# Refining a minibinder against a phage integrase

A tyrosine in a loop marks the site studied here, on a phage integrase from Enterobacterales (the sequence may cover only one domain). Beside it runs a helix bearing both oily and charged side chains. The starting design, a helical minibinder of 70 residues, lay across both features.

Target sequence: MKDNHSSDEHQQKVDVWEQMLSNYFYNKVLRPDTEKTYRKMVRLFLRYCGVCENALPLPDEVTHEHVLRWRRNELNIQKVRERTWNTKTRHMQSLYNYWIKKGIVSLKENPFSETQIEPGEKQKKVYTQSQLRTIYRILEQFQQQENMLPPDQAHFQACAGLSHSILVCCAGNAEADGYSF

Starting binder: SEEEQIDRMARRFLRRSRELEKIALEVLEEGDLDDDDKEIIRDFLAAVRIARARKSSKAFRRILRELRDQ

Folding the sequences together gives this model.
Amino acid sequence: MKDNHSSDEHQQKVDVWEQMLSNYFYNKVLRPDTEKTYRKMVRLFLRYCGVCENALPLPDEVTHEHVLRWRRNELNIQKVRERTWNTKTRHMQSLYNYWIKKGIVSLKENPFSETQIEPGEKQKKVYTQSQLRTIYRILEQFQQQENMLPPDQAHFQACAGLSHSILVCCAGNAEADGYSF
Amino acid sequence: SEEEQIDRMARRFLRRSRELEKIALEVLEEGDLDDDDKEIIRDFLAAVRIARARKSSKAFRRILRELRDQ
């Protein structure tokens, strides 16, 4: 009897993706290094889904919104270069164009369509004041939980450097840190 | 140095990533955020989950540097 459906279901879904890739490779004449690249791109997408979406989609279940969230994660969180993202989405586009054309997936539109971006100069992230306050609420509560443990002067001082900046930003007042290295 | 402080904080975030995730989810579930603010929390949650999966504080160091530069 199997009561850990998440692990078994996960592998069953991975097996489907591997079968779909094998179908693509069988019908294309690709160099081995190119095949490895396609496998890597699918693996990266599935890792994102498993980690950040808490579920692996089957190929038919991939939506444009999945792809837009993956792109946001790649560019804004992982800071992947735009050229690198474009390579990833182009590989996935090629897979889905083929699978849709052959009727292997029941999607009408490629979920990766039009997801490339023009490479540009790297720009620093600018948060709005509301976004900063939101991030700082999380960090402030995290620091408060640290303070509920017996105090560690070195630990508190490392956090206080950033916590002081956070409190000044949110409250407009200097925070009394009480600790220093 | 400032980079040493960022490194220490990022390692603490990784070490206590489950607590950090719980706090972020609690803030997300409060009823006073607009959609743009909720999206920032979701980005932060993604960073926490990826950092934990990779056992790497790299994403946290980048976020801390971005906050410093505001």

All structures and binding outcomes below came from a predictive model, and none was measured. Each candidate was made by mutating the best design so far, called the incumbent, and was compared with it.

## Candidate 1: E66D

E66D was predicted to be helpful. In binder helix 4, the glutamate had formed a salt bridge with target K79 and a hydrogen bond to Y127. The shorter aspartate kept the bridge, gave up the hydrogen bond and rested against K125, while binder A47 gained contact with target I77. A compact acid may fit better between these lysines. This candidate became the incumbent.

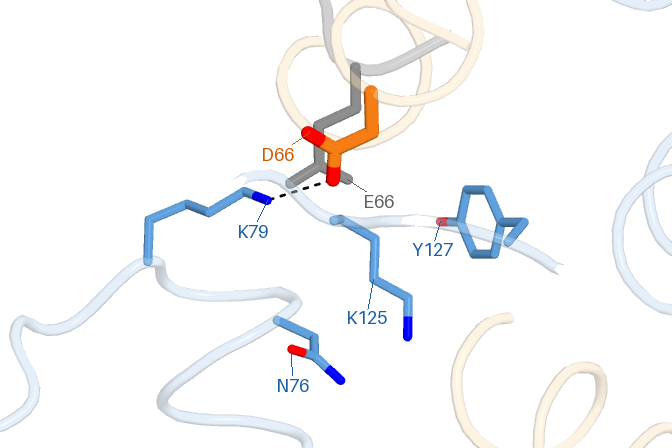
E66D near target K79, K125 and Y127, with the old side chain in gray, the new one in orange and target residues in blue. Throughout, dashed lines are the polar contacts of just the one model drawn; only those that persist from model to model count as bonds in the text.

## Candidate 2: R8F

With R8F, predicted affinity was essentially unchanged. Neither arginine nor phenylalanine at this helix 1 position made lasting contact with the target, so the ring apparently had nothing to bury itself against. The incumbent stayed.

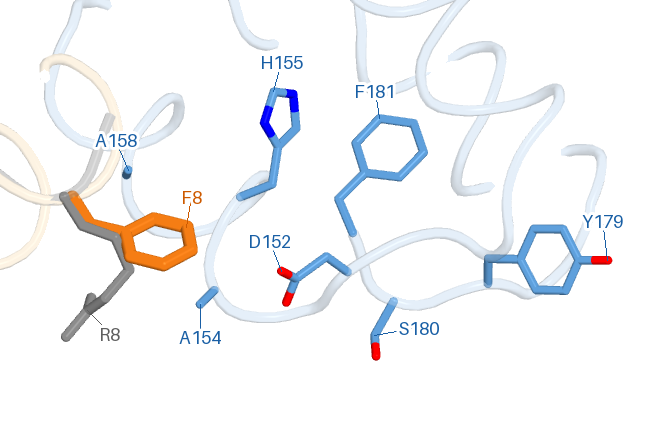
R8F with target residues including A154, H155 and A158.

## Candidate 3: R62N

R62N was expected to give a much stronger binder. The helix 4 arginine had lain against target K79, putting two positive charges close together. Asparagine still touched K79 and added a hydrogen bond to the backbone of target I77. Relief of repulsion and the new bond may both have contributed. The mutation was carried forward.

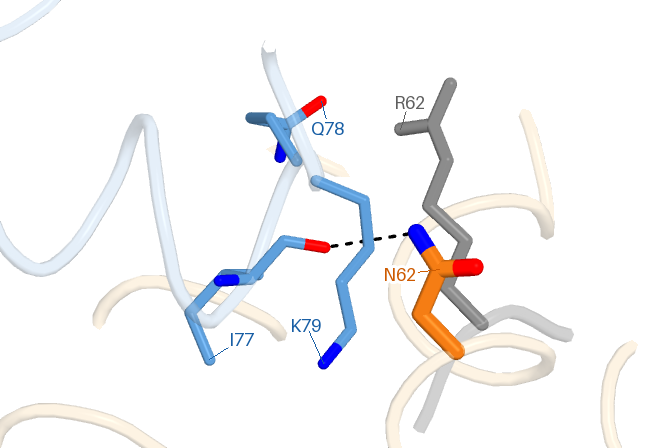
R62N beside target I77, Q78 and K79.

## Candidate 4: D66Q

D66Q made the design far less likely to bind, by the model. Glutamine lost the salt bridge to target K79, instead touching L132 and hydrogen bonding to the backbone of K125 and Y127. The binder also settled differently: its D37 moved from target S130 to T134, and its E39 lost contact with R72. Since both acids had held K79, the missing charge was a likely cause. D66 was retained.

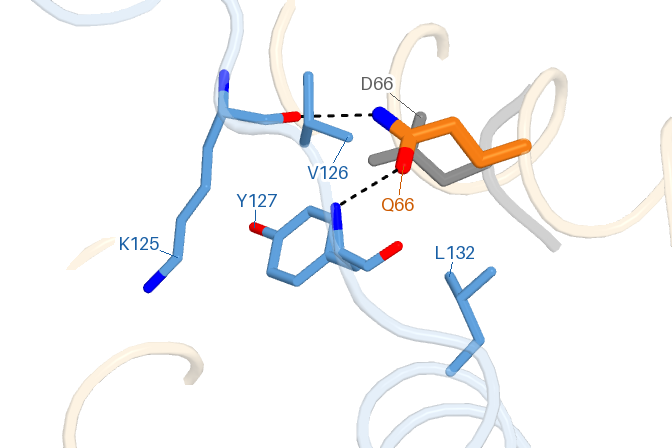
D66Q near target K125, V126, Y127 and L132, with the old binder laid onto the new pose.

## Candidate 5: I40A

I40A was predicted to be harmless, though no improvement. In helix 3, isoleucine had touched target Y127, Q131 and I135, whereas alanine reached only Q131. Binder D37 gained a hydrogen bond to the Q131 backbone, which may have compensated. A well-connected side chain can evidently be dispensable, but with nothing gained, the incumbent kept I40.

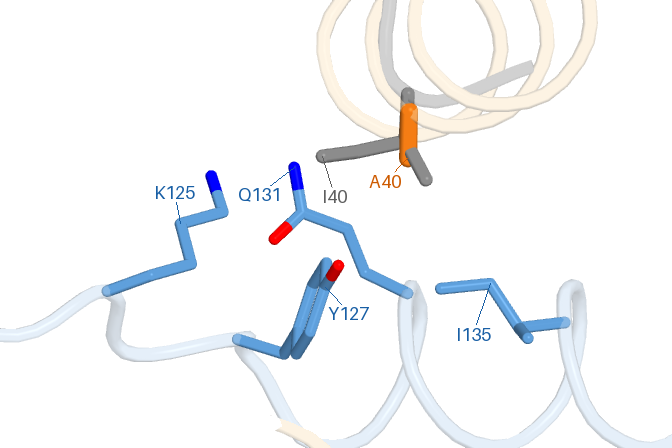
I40A among target K125, Y127, Q131 and I135.

## Candidate 6: A24R

Predicted affinity was much lower with A24R. Both residues at this helix 2 position touched target I138, but with arginine present, binder I41 lost its contact with I138 and binder R16 no longer leaned on E146. New contacts from binder D37 and Q70 did not make up the difference. A long, charged side chain probably crowded a tight hydrophobic patch, and the mutation was discarded.

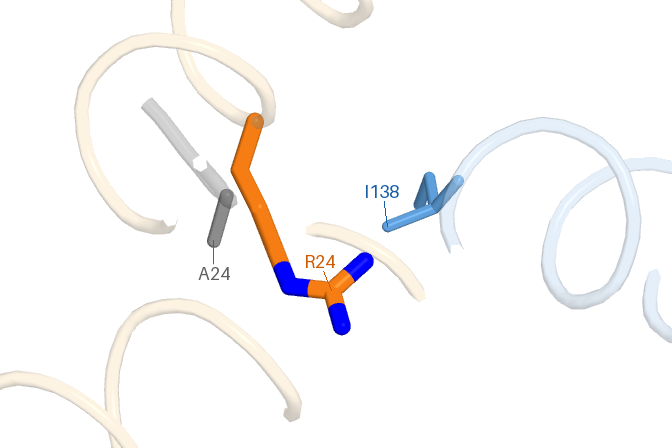
A24R next to target I138.

## Candidate 7: R16H and D69Y

Together, R16H and D69Y were predicted to be severely damaging. R16, in the loop after binder helix 1, had lain against target F142 and formed a salt bridge with E146. D69, in helix 4, had only grazed target K124. The model could not place the new binder reliably, leaving no contacts to interpret. Losing the R16 bridge was a plausible cause, but the two mutations were not tested separately. Neither was kept.

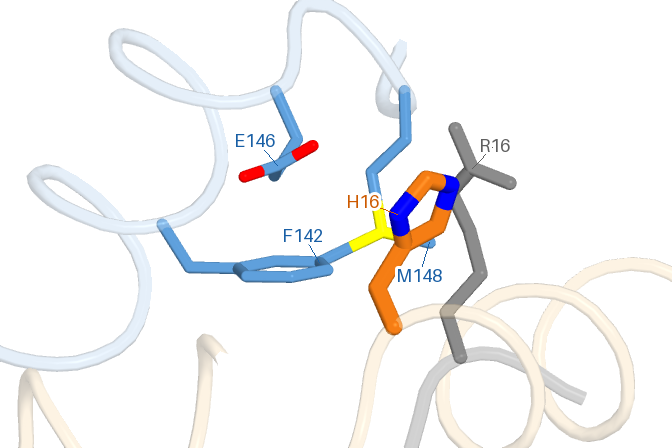
R16H with target F142, E146 and M148.

## Candidate 8: A46L

The A46L candidate was expected to be a much weaker binder. Leucine touched target C52 from helix 3, just as alanine had. Elsewhere, however, binder I63 lost contact with target I77, and the bridge from binder R16 to E146 broke. The extra bulk may have wedged the surfaces apart, so alanine remained.

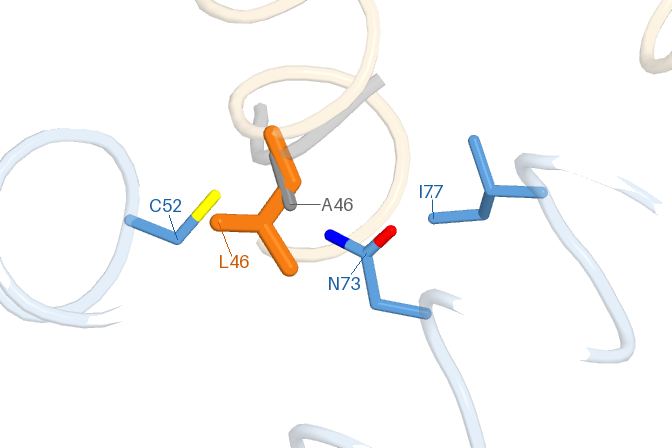
A46L near target C52, N73 and I77.

## Candidate 9: R8E and R12N

R8E with R12N was predicted to be tolerated, without clear benefit. Both lay in helix 1, where position 8 again stayed clear of the target. In the incumbent, R12 touched target F142 and formed a salt bridge with E146; asparagine offered only a hydrogen bond to E146. Binder I40 also picked up target T134. The R12 bridge therefore seemed optional, and the incumbent stood.

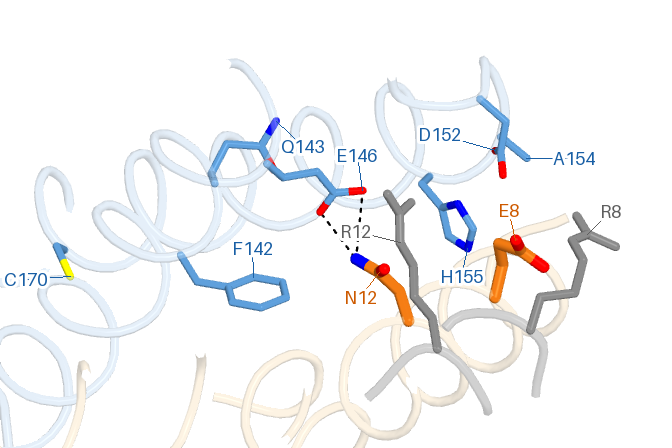
R12N and R8E with target residues including F142, E146 and H155.

## Candidate 10: L67F

L67F was predicted to be very harmful. The helix 4 leucine had nestled against target Y127, I135 and Y136. Phenylalanine kept the first two but exchanged Y136 for I166, and binder R12 lost contact with target E146. Both side chains are hydrophobic, which suggested that the size or shape of the rigid ring was the problem. Leucine stayed.

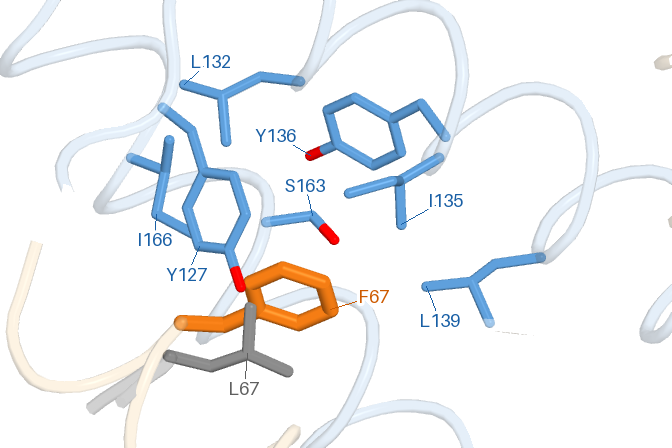
L67F among target residues including Y127, I135, Y136 and I166.

## Candidate 11: D36S and A59P

The combination of D36S and A59P was predicted to be advantageous. In helix 3, serine made a hydrogen bond to target Q131, which aspartate had only brushed. In helix 4, proline sat against target I77, where alanine had made marginal contact with I77 and Q78. Binder R12 lost a contact with E146. Proline can suit the first turn of a helix and adds nonpolar surface, but the gain could not be assigned to either mutation. Both entered the incumbent.

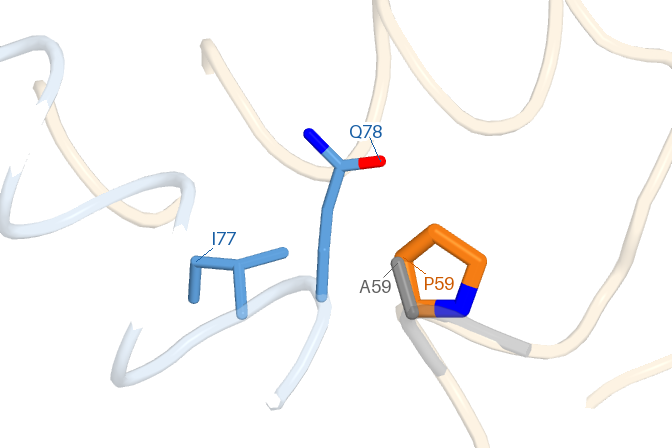
A59P beside target I77 and Q78.

## Candidate 12: Q5A

Q5A left the design about as likely to bind, by the model. The helix 1 glutamine had no persistent partner, and alanine merely skimmed target A158. This position seemed peripheral, and the mutation was not adopted.

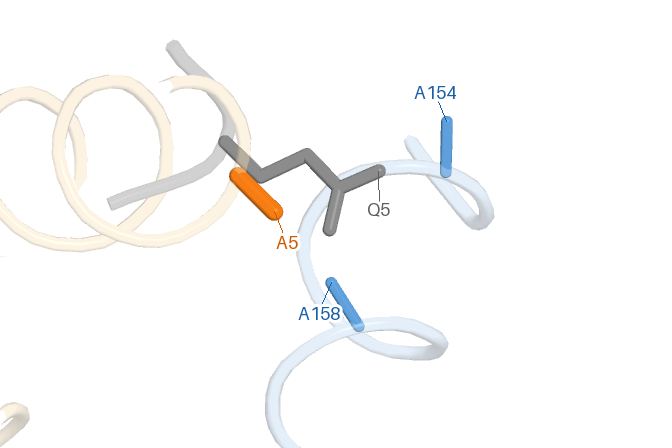
Q5A near target A154 and A158.

## Candidate 13: D66Y

For D66Y, predicted affinity was far lower. Tyrosine lay against target Y127 and hydrogen bonded to its backbone, but gave up the K79 salt bridge and the K125 contact. Binder I63 lost target I77 and binder L67 lost Y127, although binder S36 gained a backbone hydrogen bond with Q131. As with glutamine, new hydrogen bonds apparently could not replace the negative charge. The incumbent kept its aspartate.

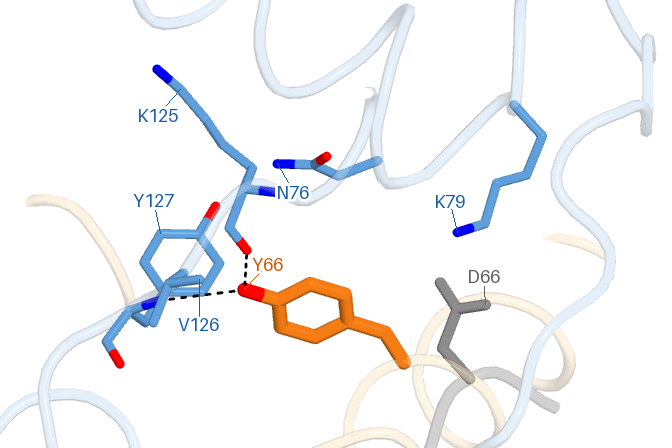
D66Y near target K79, K125, V126 and Y127.

## Candidate 14: R68A

The model judged R68A neutral for binding. Despite adjoining L67 in helix 4, this position engaged the target consistently with neither side chain. Binder R12 regained contact with target E146, to no evident benefit, and the incumbent was unchanged.

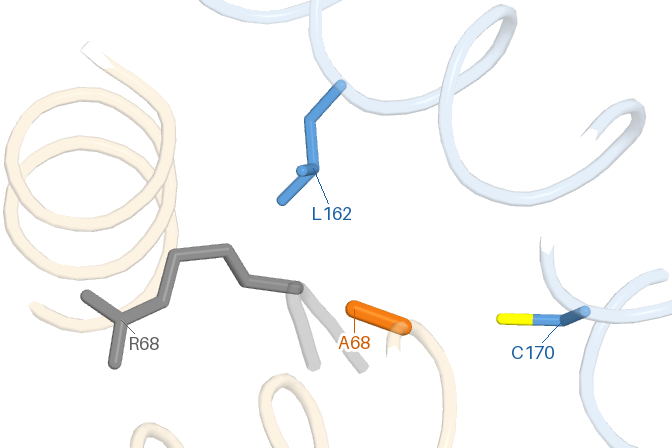
R68A with target L162 and C170.

## Candidate 15: I23R and R49F

I23R plus R49F was expected to yield a weaker binder. In helix 2, I23 had spanned target I138, Q141, F142 and Q145; arginine kept only I138 and hydrogen bonded to the backbone of R137. In helix 3, F49 preserved the contacts with target V51 and C52 but lost the arginine's hydrogen bond to the C52 backbone. The binder repositioned, making new contacts with target Q145, L139 and V126. Either mutation could have caused the decline, and both were dropped.

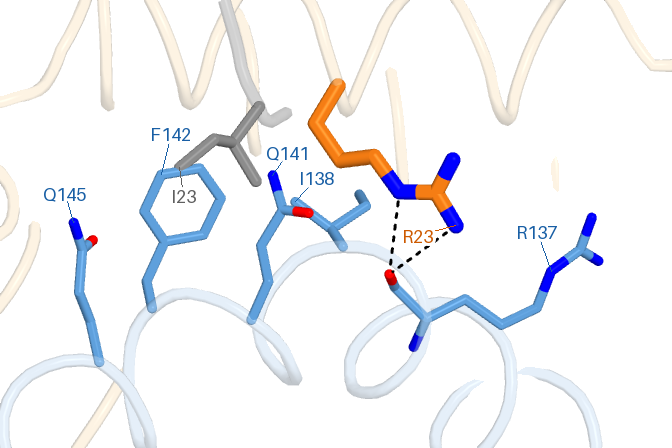
I23R among target R137, I138, Q141, F142 and Q145.

## Candidate 16: R49Q and L67H

With R49Q and L67H, binding was much less likely, by the model. R49 had held target V51 and C52, while L67 had rested against Y127 and I135. No trustworthy arrangement of the new complex emerged. A polar ring at position 67 may have fitted poorly, consistent with the phenylalanine result, but R49Q could also have contributed. The incumbent remained.

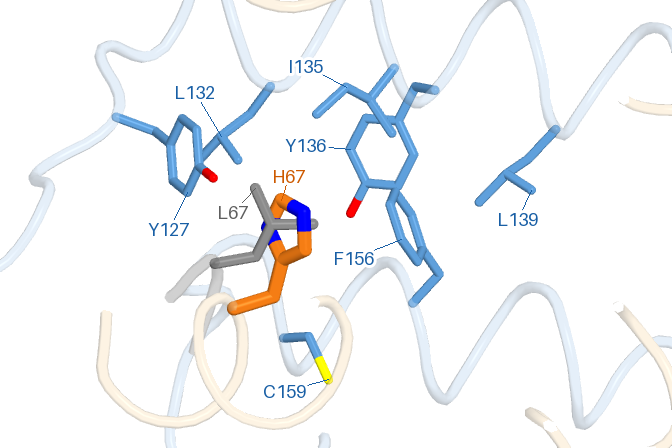
L67H with target residues including Y127, I135 and Y136.

## Candidate 17: Q5T and S36G

Q5T and S36G together were predicted to make little difference. Threonine in helix 1 reached target A171, whereas glutamine had lacked a stable contact. Glycine in helix 3 lost the serine's hydrogen bond and scarcely met target Q131, while binder R12 regained E146. The serine bond thus appeared nonessential, unless the gains masked its loss. Neither mutation was carried forward.

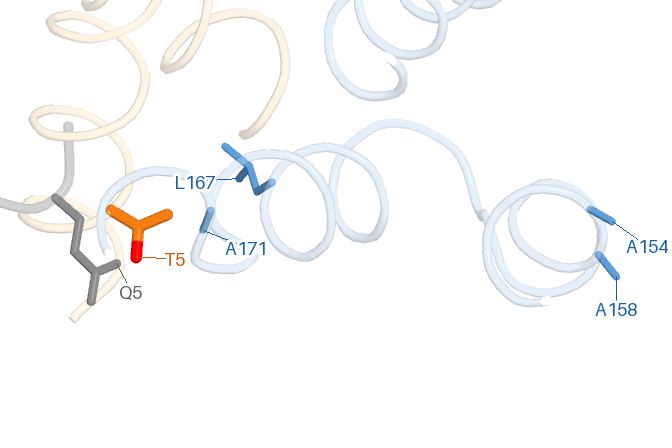
Q5T near target A154, A158, L167 and A171.

## The resulting design

The best design was candidate 11, carrying D36S, A59P, R62N and E66D. Its predicted affinity was much higher than that of the start, and its interface was modelled with confidence.

Final binder: SEEEQIDRMARRFLRRSRELEKIALEVLEEGDLDDSDKEIIRDFLAAVRIARARKSSKPFRNILRDLRDQ

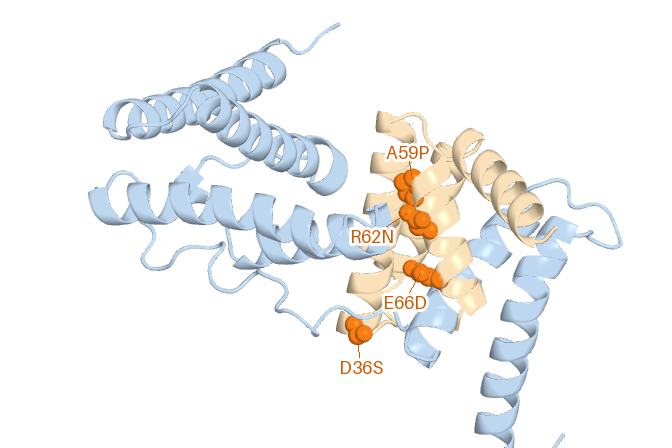
The final complex, with the target in pale blue, the binder in pale orange and side chains that differ from the start as orange spheres.

## What this target wants from a binder

The predictions favored a hydrophobic center, with binder F13, L20, I23, V27, I41 and F44 covering the patch formed by target I138, L139 and F142. Snug fit seemed to matter more than bulk: alanine was preferred at binder position 24, facing I138, and at 46, facing C52. Leucine suited position 67, against Y127 and I135.

Around target K79, the model favored an acid at binder position 66, ideally aspartate, and a neutral asparagine at 62 that could bond to the I77 backbone. P59 and S36 were favored as a pair. Binder R16, bridging to target E146, and R49, bonding to the C52 backbone, looked worth keeping, though they and I23 were only changed alongside other residues. Binder acids also met target R72, K124 and R137, but their individual importance was untested.

Binder positions 5, 8, 12, 40 and 68 accepted the substitutions tried. The predictions argued against large side chains at 24 and 46, rings at 67, a positive charge at 62 and any loss of the negative charge at 66.